Biochemist: How does a binder grip a surface of strands and loops crowded with carboxylates, where burying a charge means paying to strip away its water? That is the problem this site on a bacterial DUF2283 domain-containing protein poses for a nanobody.

Target sequence: MRIQYFPDTDTLSIRLNDSPSVESEEIAPDVVVDFDEAGSVVGLEIDLASAKVDLKNLDLKGLLIPELAST

Starting nanobody, numbered sequentially rather than by an antibody scheme: DVQLVESGGGLVQAGGSLRLSCAASGFTIRKANMYWGRQAPGKGREWVSGIKRYSGGTAYASSVKGRFTISRDNAKNTLYLQMNNLKPEDTALYYCVKDKYIEWFDPSELDEDDYWGQGTQVTVSS

The two are predicted to dock like this:
Amino acid sequence: MRIQYFPDTDTLSIRLNDSPSVESEEIAPDVVVDFDEAGSVVGLEIDLASAKVDLKNLDLKGLLIPELAST
Amino acid sequence: DVQLVESGGGLVQAGGSLRLSCAASGFTIRKANMYWGRQAPGKGREWVSGIKRYSGGTAYASSVKGRFTISRDNAKNTLYLQMNNLKPEDTALYYCVKDKYIEWFDPSELDEDDYWGQGTQVTVSS
């Protein structure tokens, strides 16, 4: 999973996996969902993210990230 | 299905202006991240500007910021690049680009596998 913030457009992007996105839908104002060929959700974008998301705080619980376990 | 047709290039003196157009078909321009790229003689392809799908947020290469303005008209399915205060260094073949796999808006990652138009030549004389 990849989480990336783009300051120049104030966009928070969340890629759920590496599957290509082939279709999208604006499911709510400033929220776009991406779908693969099978119709599965593969990504999410939040526009105006600085006004909607606490970008300064991240709480990760229950994630198993083997290569980060040593830190 | 995806077609991108650029127009509006030409010969202009330094300090002049041009407006490029890109007529898009086979997709809804509002749903795509759209870019302008360029290729100067003997150089690789360079990202110039982009407009983010849906929100319409814009970004520019540092070399053109403040001089170029990207825009789109969703009703006409058309992308524009207004180029002001043109310099000889802006001489290039200008391409309209659509992302192929709806990846995020990343100005550093223009991909040869994206959809590219045929290009429109811009030549700036000193």

Structural biologist: All the structures and binding outcomes here come from computation, not measurement. Each trial mutates the reference, meaning the best design so far, and is compared with it.

Biochemist: What does the first trial, K52D's place in CDR2 included, start from? The mutations are K52->D/T58->F/W104->L.

Structural biologist: Binder K52 forms salt bridges with target E45 and D47 and lies against T9 and T11. Binder T58 grazes target D8 and T9, and W104, in CDR3, rests on target F6. Predicted affinity is far lower, and no reliable pose emerges. Placing aspartate beside carboxylates probably turns attraction into repulsion, though the other mutations may contribute.

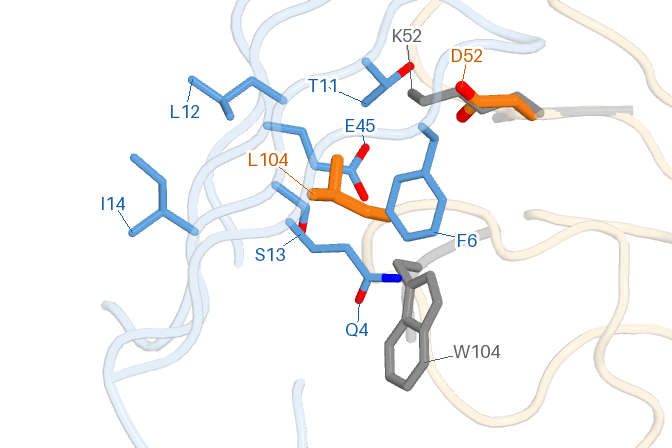
K52->D and W104->L overlaid on the earlier pose near target F6, T11 and E45, with old side chains gray, new ones orange and target residues blue. Throughout, dashed lines are the polar contacts of just the one model drawn; some don't hold up in repeat predictions, and the text doesn't count them.

Biochemist: What about R53->W/T58->N? Binder R53, in CDR2, pairs with target D34 and E45 and hydrogen-bonds to S24, but sits near the like-charged R15. T58 makes only glancing contact.

Structural biologist: This is predicted to be severely damaging. The complex cannot be placed with confidence; plausibly, a bulky neutral indole cannot compensate the acids that arginine pairs with.

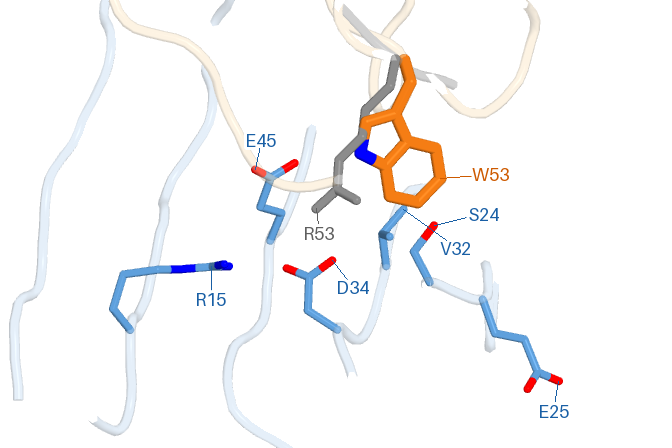
R53->W overlaid on the earlier pose, with target R15, D34 and E45.

Biochemist: In CDR3, Y101 rests on target P20, I102 lies against target V22 and E23, and D111 has no consistent partner. How does Y101->H/I102->G/D111->S fare?

Structural biologist: It is predicted to be tolerated, with essentially no change, so the reference stays. H101 only brushes target S21, G102 brushes target E45, and S111 has no steady contact. The original packing here seems to contribute little, unless the effects cancel.

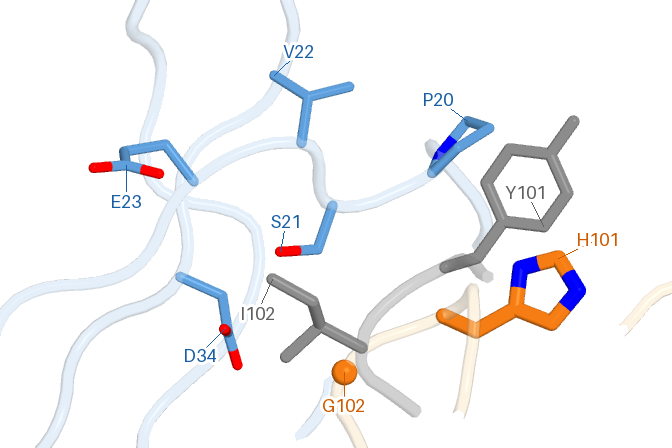
Y101->H and I102->G beside target P20, S21, V22 and E23.

Biochemist: Next is Y54->E/F105->L. Binder Y54, in CDR2, hydrogen-bonds to target S24 and covers E26 and V32, while F105 skims target F6.

Structural biologist: The modelled interaction gets much weaker, leaving no trustworthy pose. The likelier culprit is glutamate, which removes an aromatic ring and brings negative charge toward target E26.

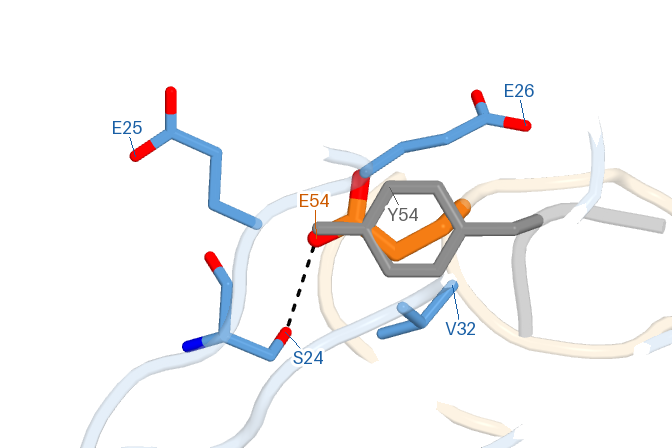
Y54->E near target S24, E26 and V32.

Biochemist: And R53->T/S55->T/A59->I, all in CDR2? R53 has its salt bridges, S55 sits against target D47, and A59 just reaches target D8.

Structural biologist: That variant is predicted to bind more weakly, and its placement is uncertain. Threonine lacks the reach and charge to pair with target D34 and E45, which may explain it, although branching at binder 55 or 59 could also matter.

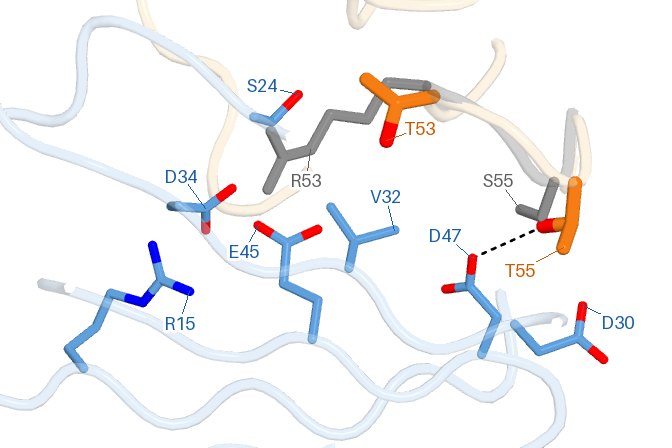
R53->T and S55->T with target D34, E45 and D47.

Biochemist: What happens with I102->H/D106->S? Binder I102 contacts target V22 and E23; D106 has no lasting contact.

Structural biologist: The pair is expected to enhance affinity and becomes the reference. H102 hydrogen-bonds to target S21 and packs against S21 and E23, while S106 grazes target D8. Binder E103 gains a salt bridge to target R2, and Y54 settles against target S24. Imidazole may suit this polar edge, and removing an aspartate may ease repulsion, but their shares are unresolved.

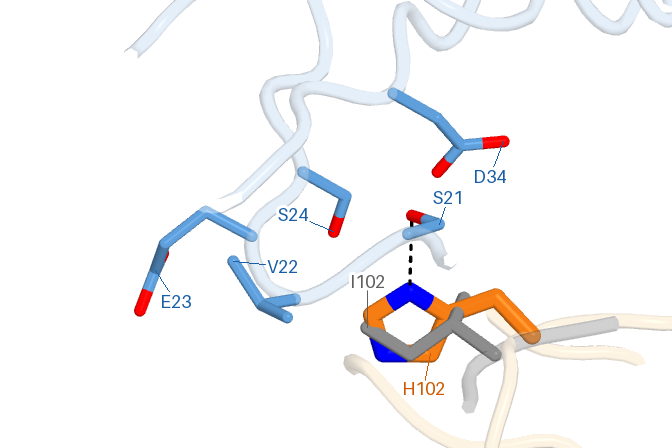
I102->H alongside target S21, V22 and E23.

Biochemist: Now K52->R/T58->L. The lysine pairs with target E45 and D47 and touches T9 and T11; the threonine barely reaches target D8.

Structural biologist: Predicted affinity is lower. R52 keeps the salt bridges and adds a hydrogen bond to target T11, while L58 remains peripheral. Binder S55 gains a hydrogen bond to target D47 and P107 meets target D8, but H102 loses its bond to target S21. These mixed changes offer no clear explanation.

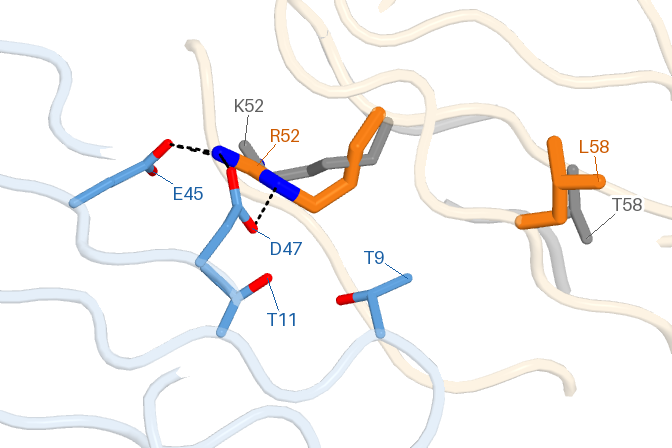
K52->R and T58->L near target T9, T11, E45 and D47.

Biochemist: How about K52->R/G57->Q? It replaces the same lysine, along with a CDR2 glycine that skims target T9.

Structural biologist: The modelled interaction gets weaker. R52 still pairs with target E45 and D47 but no longer packs against T9, whose backbone hydrogen-bonds with binder Q57. Again, the contacts do not account for the decline.

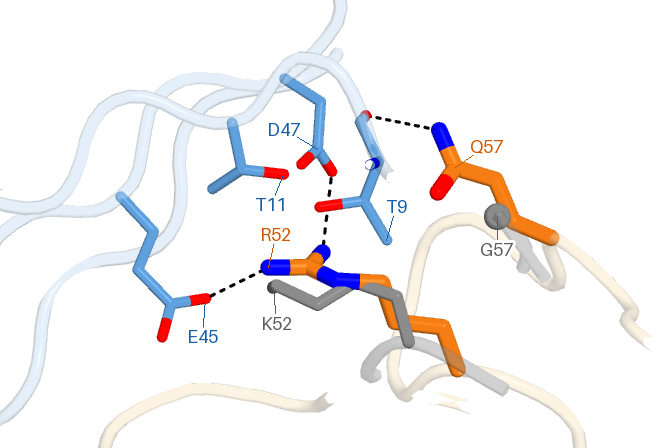
K52->R and G57->Q with target T9, T11, E45 and D47.

Biochemist: Then R30->S/K52->R/G57->Q adds a CDR1 mutation to that pair. Binder R30 forms a salt bridge with target E26.

Structural biologist: This is expected to reduce affinity sharply, and no dependable pose remains. Since the pair alone holds its pose and has a smaller predicted cost, R30->S accounts for the extra damage, probably by removing that salt bridge.

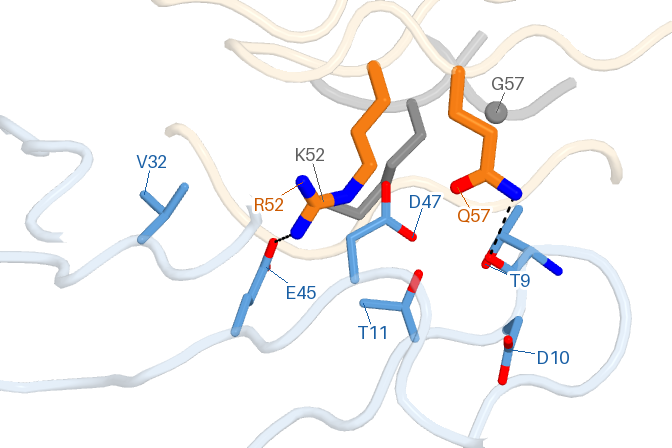
K52->R and G57->Q near target T9, D10, E45 and D47.

Biochemist: And K52->R/G57->Q/F105->R? The same pair comes with a mutation at binder F105, which has no steady target contact in the reference.

Structural biologist: The combination is predicted to be advantageous, and all three mutations carry forward. R52 retains its salt bridges, packs against target T9 and T11 and hydrogen-bonds to T11. Q57 lies against target T9 and L48, and S55 hydrogen-bonds to target D47. F105->R is the only difference from the pair alone, so it earns the credit in this background. Yet R105 has no steady partner; it may act through long-range attraction or loop shape.

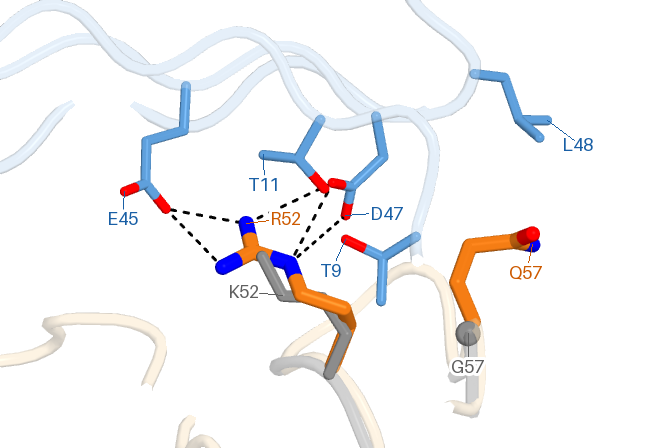
K52->R and G57->Q beside target T9, T11, E45, D47 and L48.

Biochemist: What of R53->Q/Y54->K/S55->T? These binder residues respectively pair with target D34 and E45, cover target E26 and V32, and hydrogen-bond to target D47.

Structural biologist: The nanobody is predicted to bind far more weakly, without a credible pose. Moving the positive charge along by one residue apparently cannot make up for disturbing the salt bridges, ring and serine together.

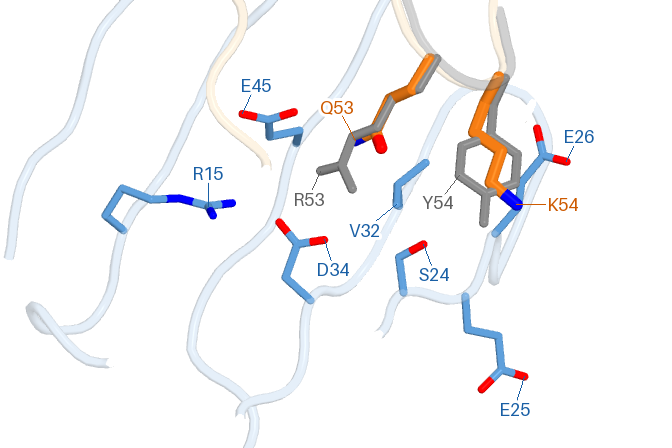
R53->Q and Y54->K overlaid on the earlier pose, with target E26, V32, D34 and E45.

Biochemist: R53->K/Y54->W replaces that same salt-bridging arginine and the tyrosine bonded to target S24. What follows?

Structural biologist: It is predicted to be damaging. K53 keeps the salt bridges, still near target R15, while W54 keeps the hydrogen bond and spreads across target S24, E25, E26 and V32. Binder K31 even gains a salt bridge to target E25. Conserving charge and aromaticity seems to preserve the pose, but the added contacts leave the predicted loss unexplained.

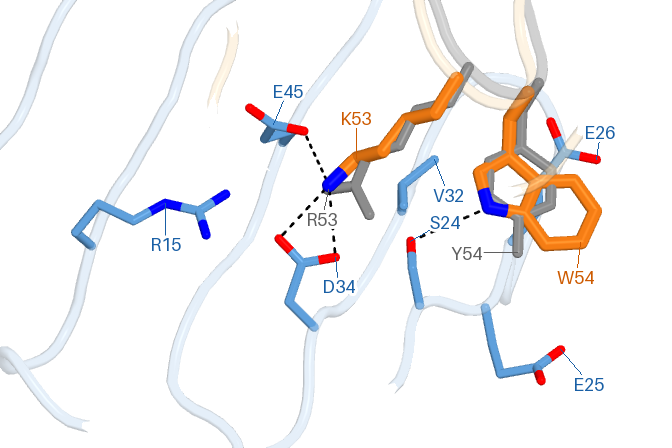
R53->K and Y54->W among target R15, S24, E25, V32 and D34.

Biochemist: Consider Y54->L/T58->E. Binder Y54 engages target S24, E26 and V32, and T58 brushes target D8 and T9.

Structural biologist: Predicted affinity is much lower, with no well-defined complex. Leucine offers neither a flat ring nor a hydrogen-bond donor in its side chain, and glutamate may repel target D8. Either could be responsible.

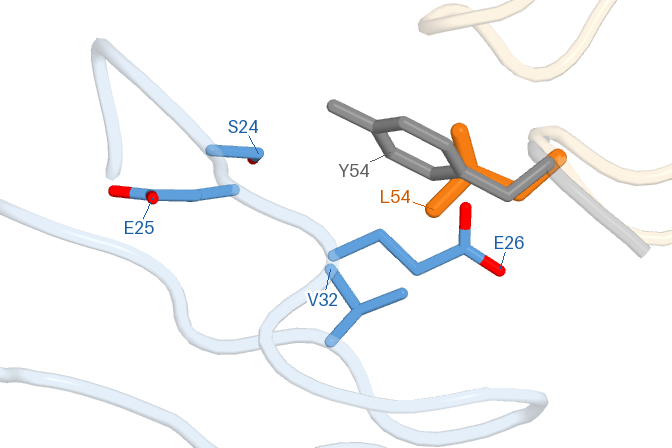
Y54->L near target S24, E26 and V32.

Biochemist: What about R53->K/W104->Q? Besides the arginine facing target D34 and E45, this replaces the tryptophan that now packs against target F6 and T9 and hydrogen-bonds to D8.

Structural biologist: A large drop in affinity is predicted. K53 retains the salt bridges and bonds to target S24. Q104 touches target F6 and T11 and makes a backbone hydrogen bond with E45, but the bond to D8 is gone. Binder A59 also leaves target D8, and H102 loses its bond to target S21. The missing indole probably matters, since the other lysine variant suffers less, though the backgrounds differ.

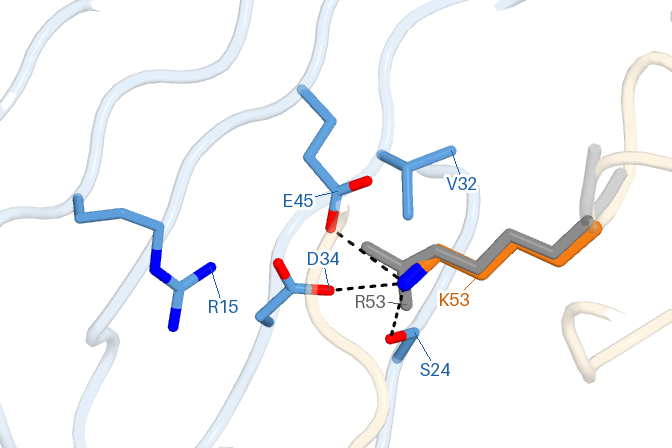
R53->K with target R15, S24, D34 and E45.

Biochemist: Next, R30->E/S55->L/H102->P. Binder R30 pairs with target E26, while S55 and H102 hydrogen-bond to target D47 and S21, respectively.

Structural biologist: The modelled interaction gets drastically weaker, and the pose is unresolved. Charge reversal opposite target E26 fits the earlier sensitivity of binder position 30, but leucine and proline also remove hydrogen-bonding side chains.

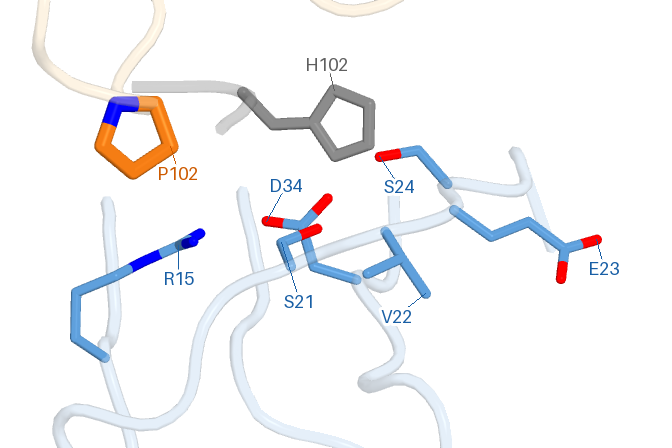
H102->P beside target S21, V22 and E23.

Biochemist: How does A59->S/S108->G do? Binder A59 lies against target D8; S108, in CDR3, has no regular partner.

Structural biologist: It is predicted to bind more tightly and becomes the reference. S59 keeps the packing and adds a hydrogen bond to target D8, although binder R52 stops packing against target T11. A small hydroxyl plausibly suits that carboxylate. G108 makes no steady contact, but could help through loop flexibility.

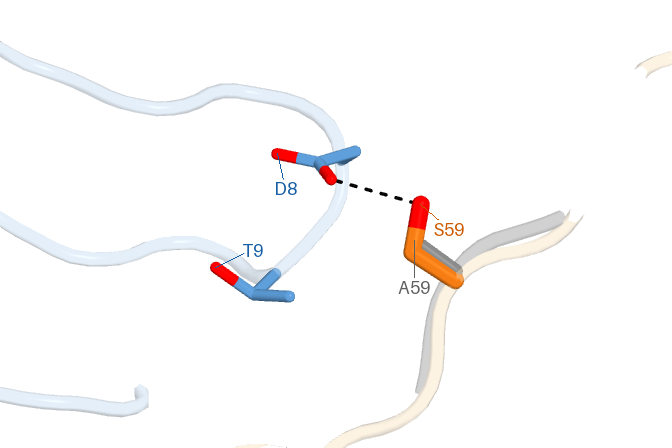
A59->S next to target D8 and T9.

Biochemist: And Y101->N/W104->H? Binder Y101 rests on target P20, and W104 engages target F6, D8 and T9.

Structural biologist: This is expected to reduce affinity. N101 has no stable contact. H104 touches target F6, T9 and T11, hydrogen-bonding to T9 instead of D8, and binder S55 loses hold of target D47. The smaller ring may fit this patch less well, though losing the tyrosine could contribute.

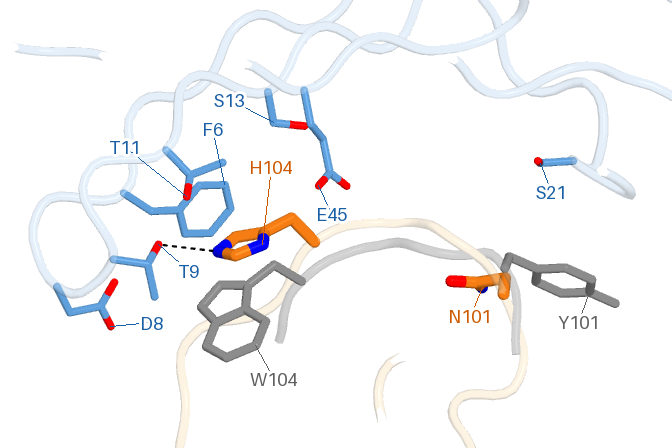
Y101->N and W104->H with target F6, D8, T9 and S21.

Biochemist: Which design is best overall?

Structural biologist: The one carrying K52->R/G57->Q/A59->S/I102->H/F105->R/D106->S/S108->G. Its predicted affinity is far higher than at the start, with moderate confidence in the modelled interface.

Final sequence: DVQLVESGGGLVQAGGSLRLSCAASGFTIRKANMYWGRQAPGKGREWVSGIRRYSGQTSYASSVKGRFTISRDNAKNTLYLQMNNLKPEDTALYYCVKDKYHEWRSPGELDEDDYWGQGTQVTVSS

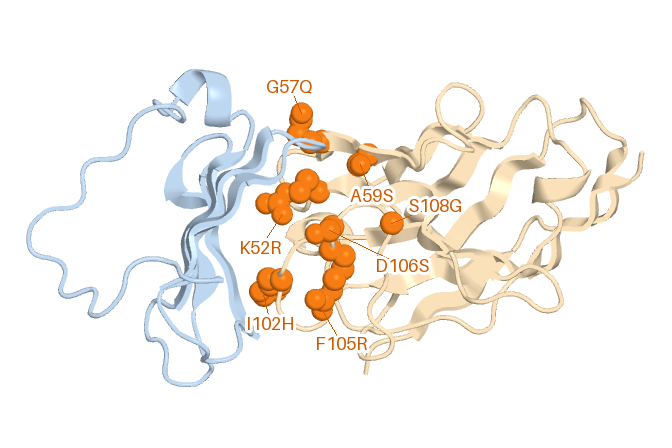
The final complex, with the target pale blue, the binder pale orange and mutated side chains as orange spheres.

Biochemist: So what does this target want from a binder?

Structural biologist: The predictions favor positive charges placed against its acids: binder R30 at target E26, arginine or lysine at binder 52 for target E45 and D47, and binder R53 at target D34 and E45. They also favor aromatic rings that can hydrogen-bond, with binder Y54 at target S24, E26 and V32, and binder W104 at target F6, D8 and T9.

Around that core, they favor small hydroxyls, binder S55 and S59, facing target D47 and D8, and binder H102 beside target S21. Binder R105 helps alongside R52 and Q57 despite lacking a steady contact.

They argue against acids at binder 30, 52 or 54, neutral replacements at 30 or 53, and smaller side chains at 54 or 104. Most of this evidence comes from combined mutations, so individual preferences remain inferences, and extra contacts alone do not guarantee higher predicted affinity.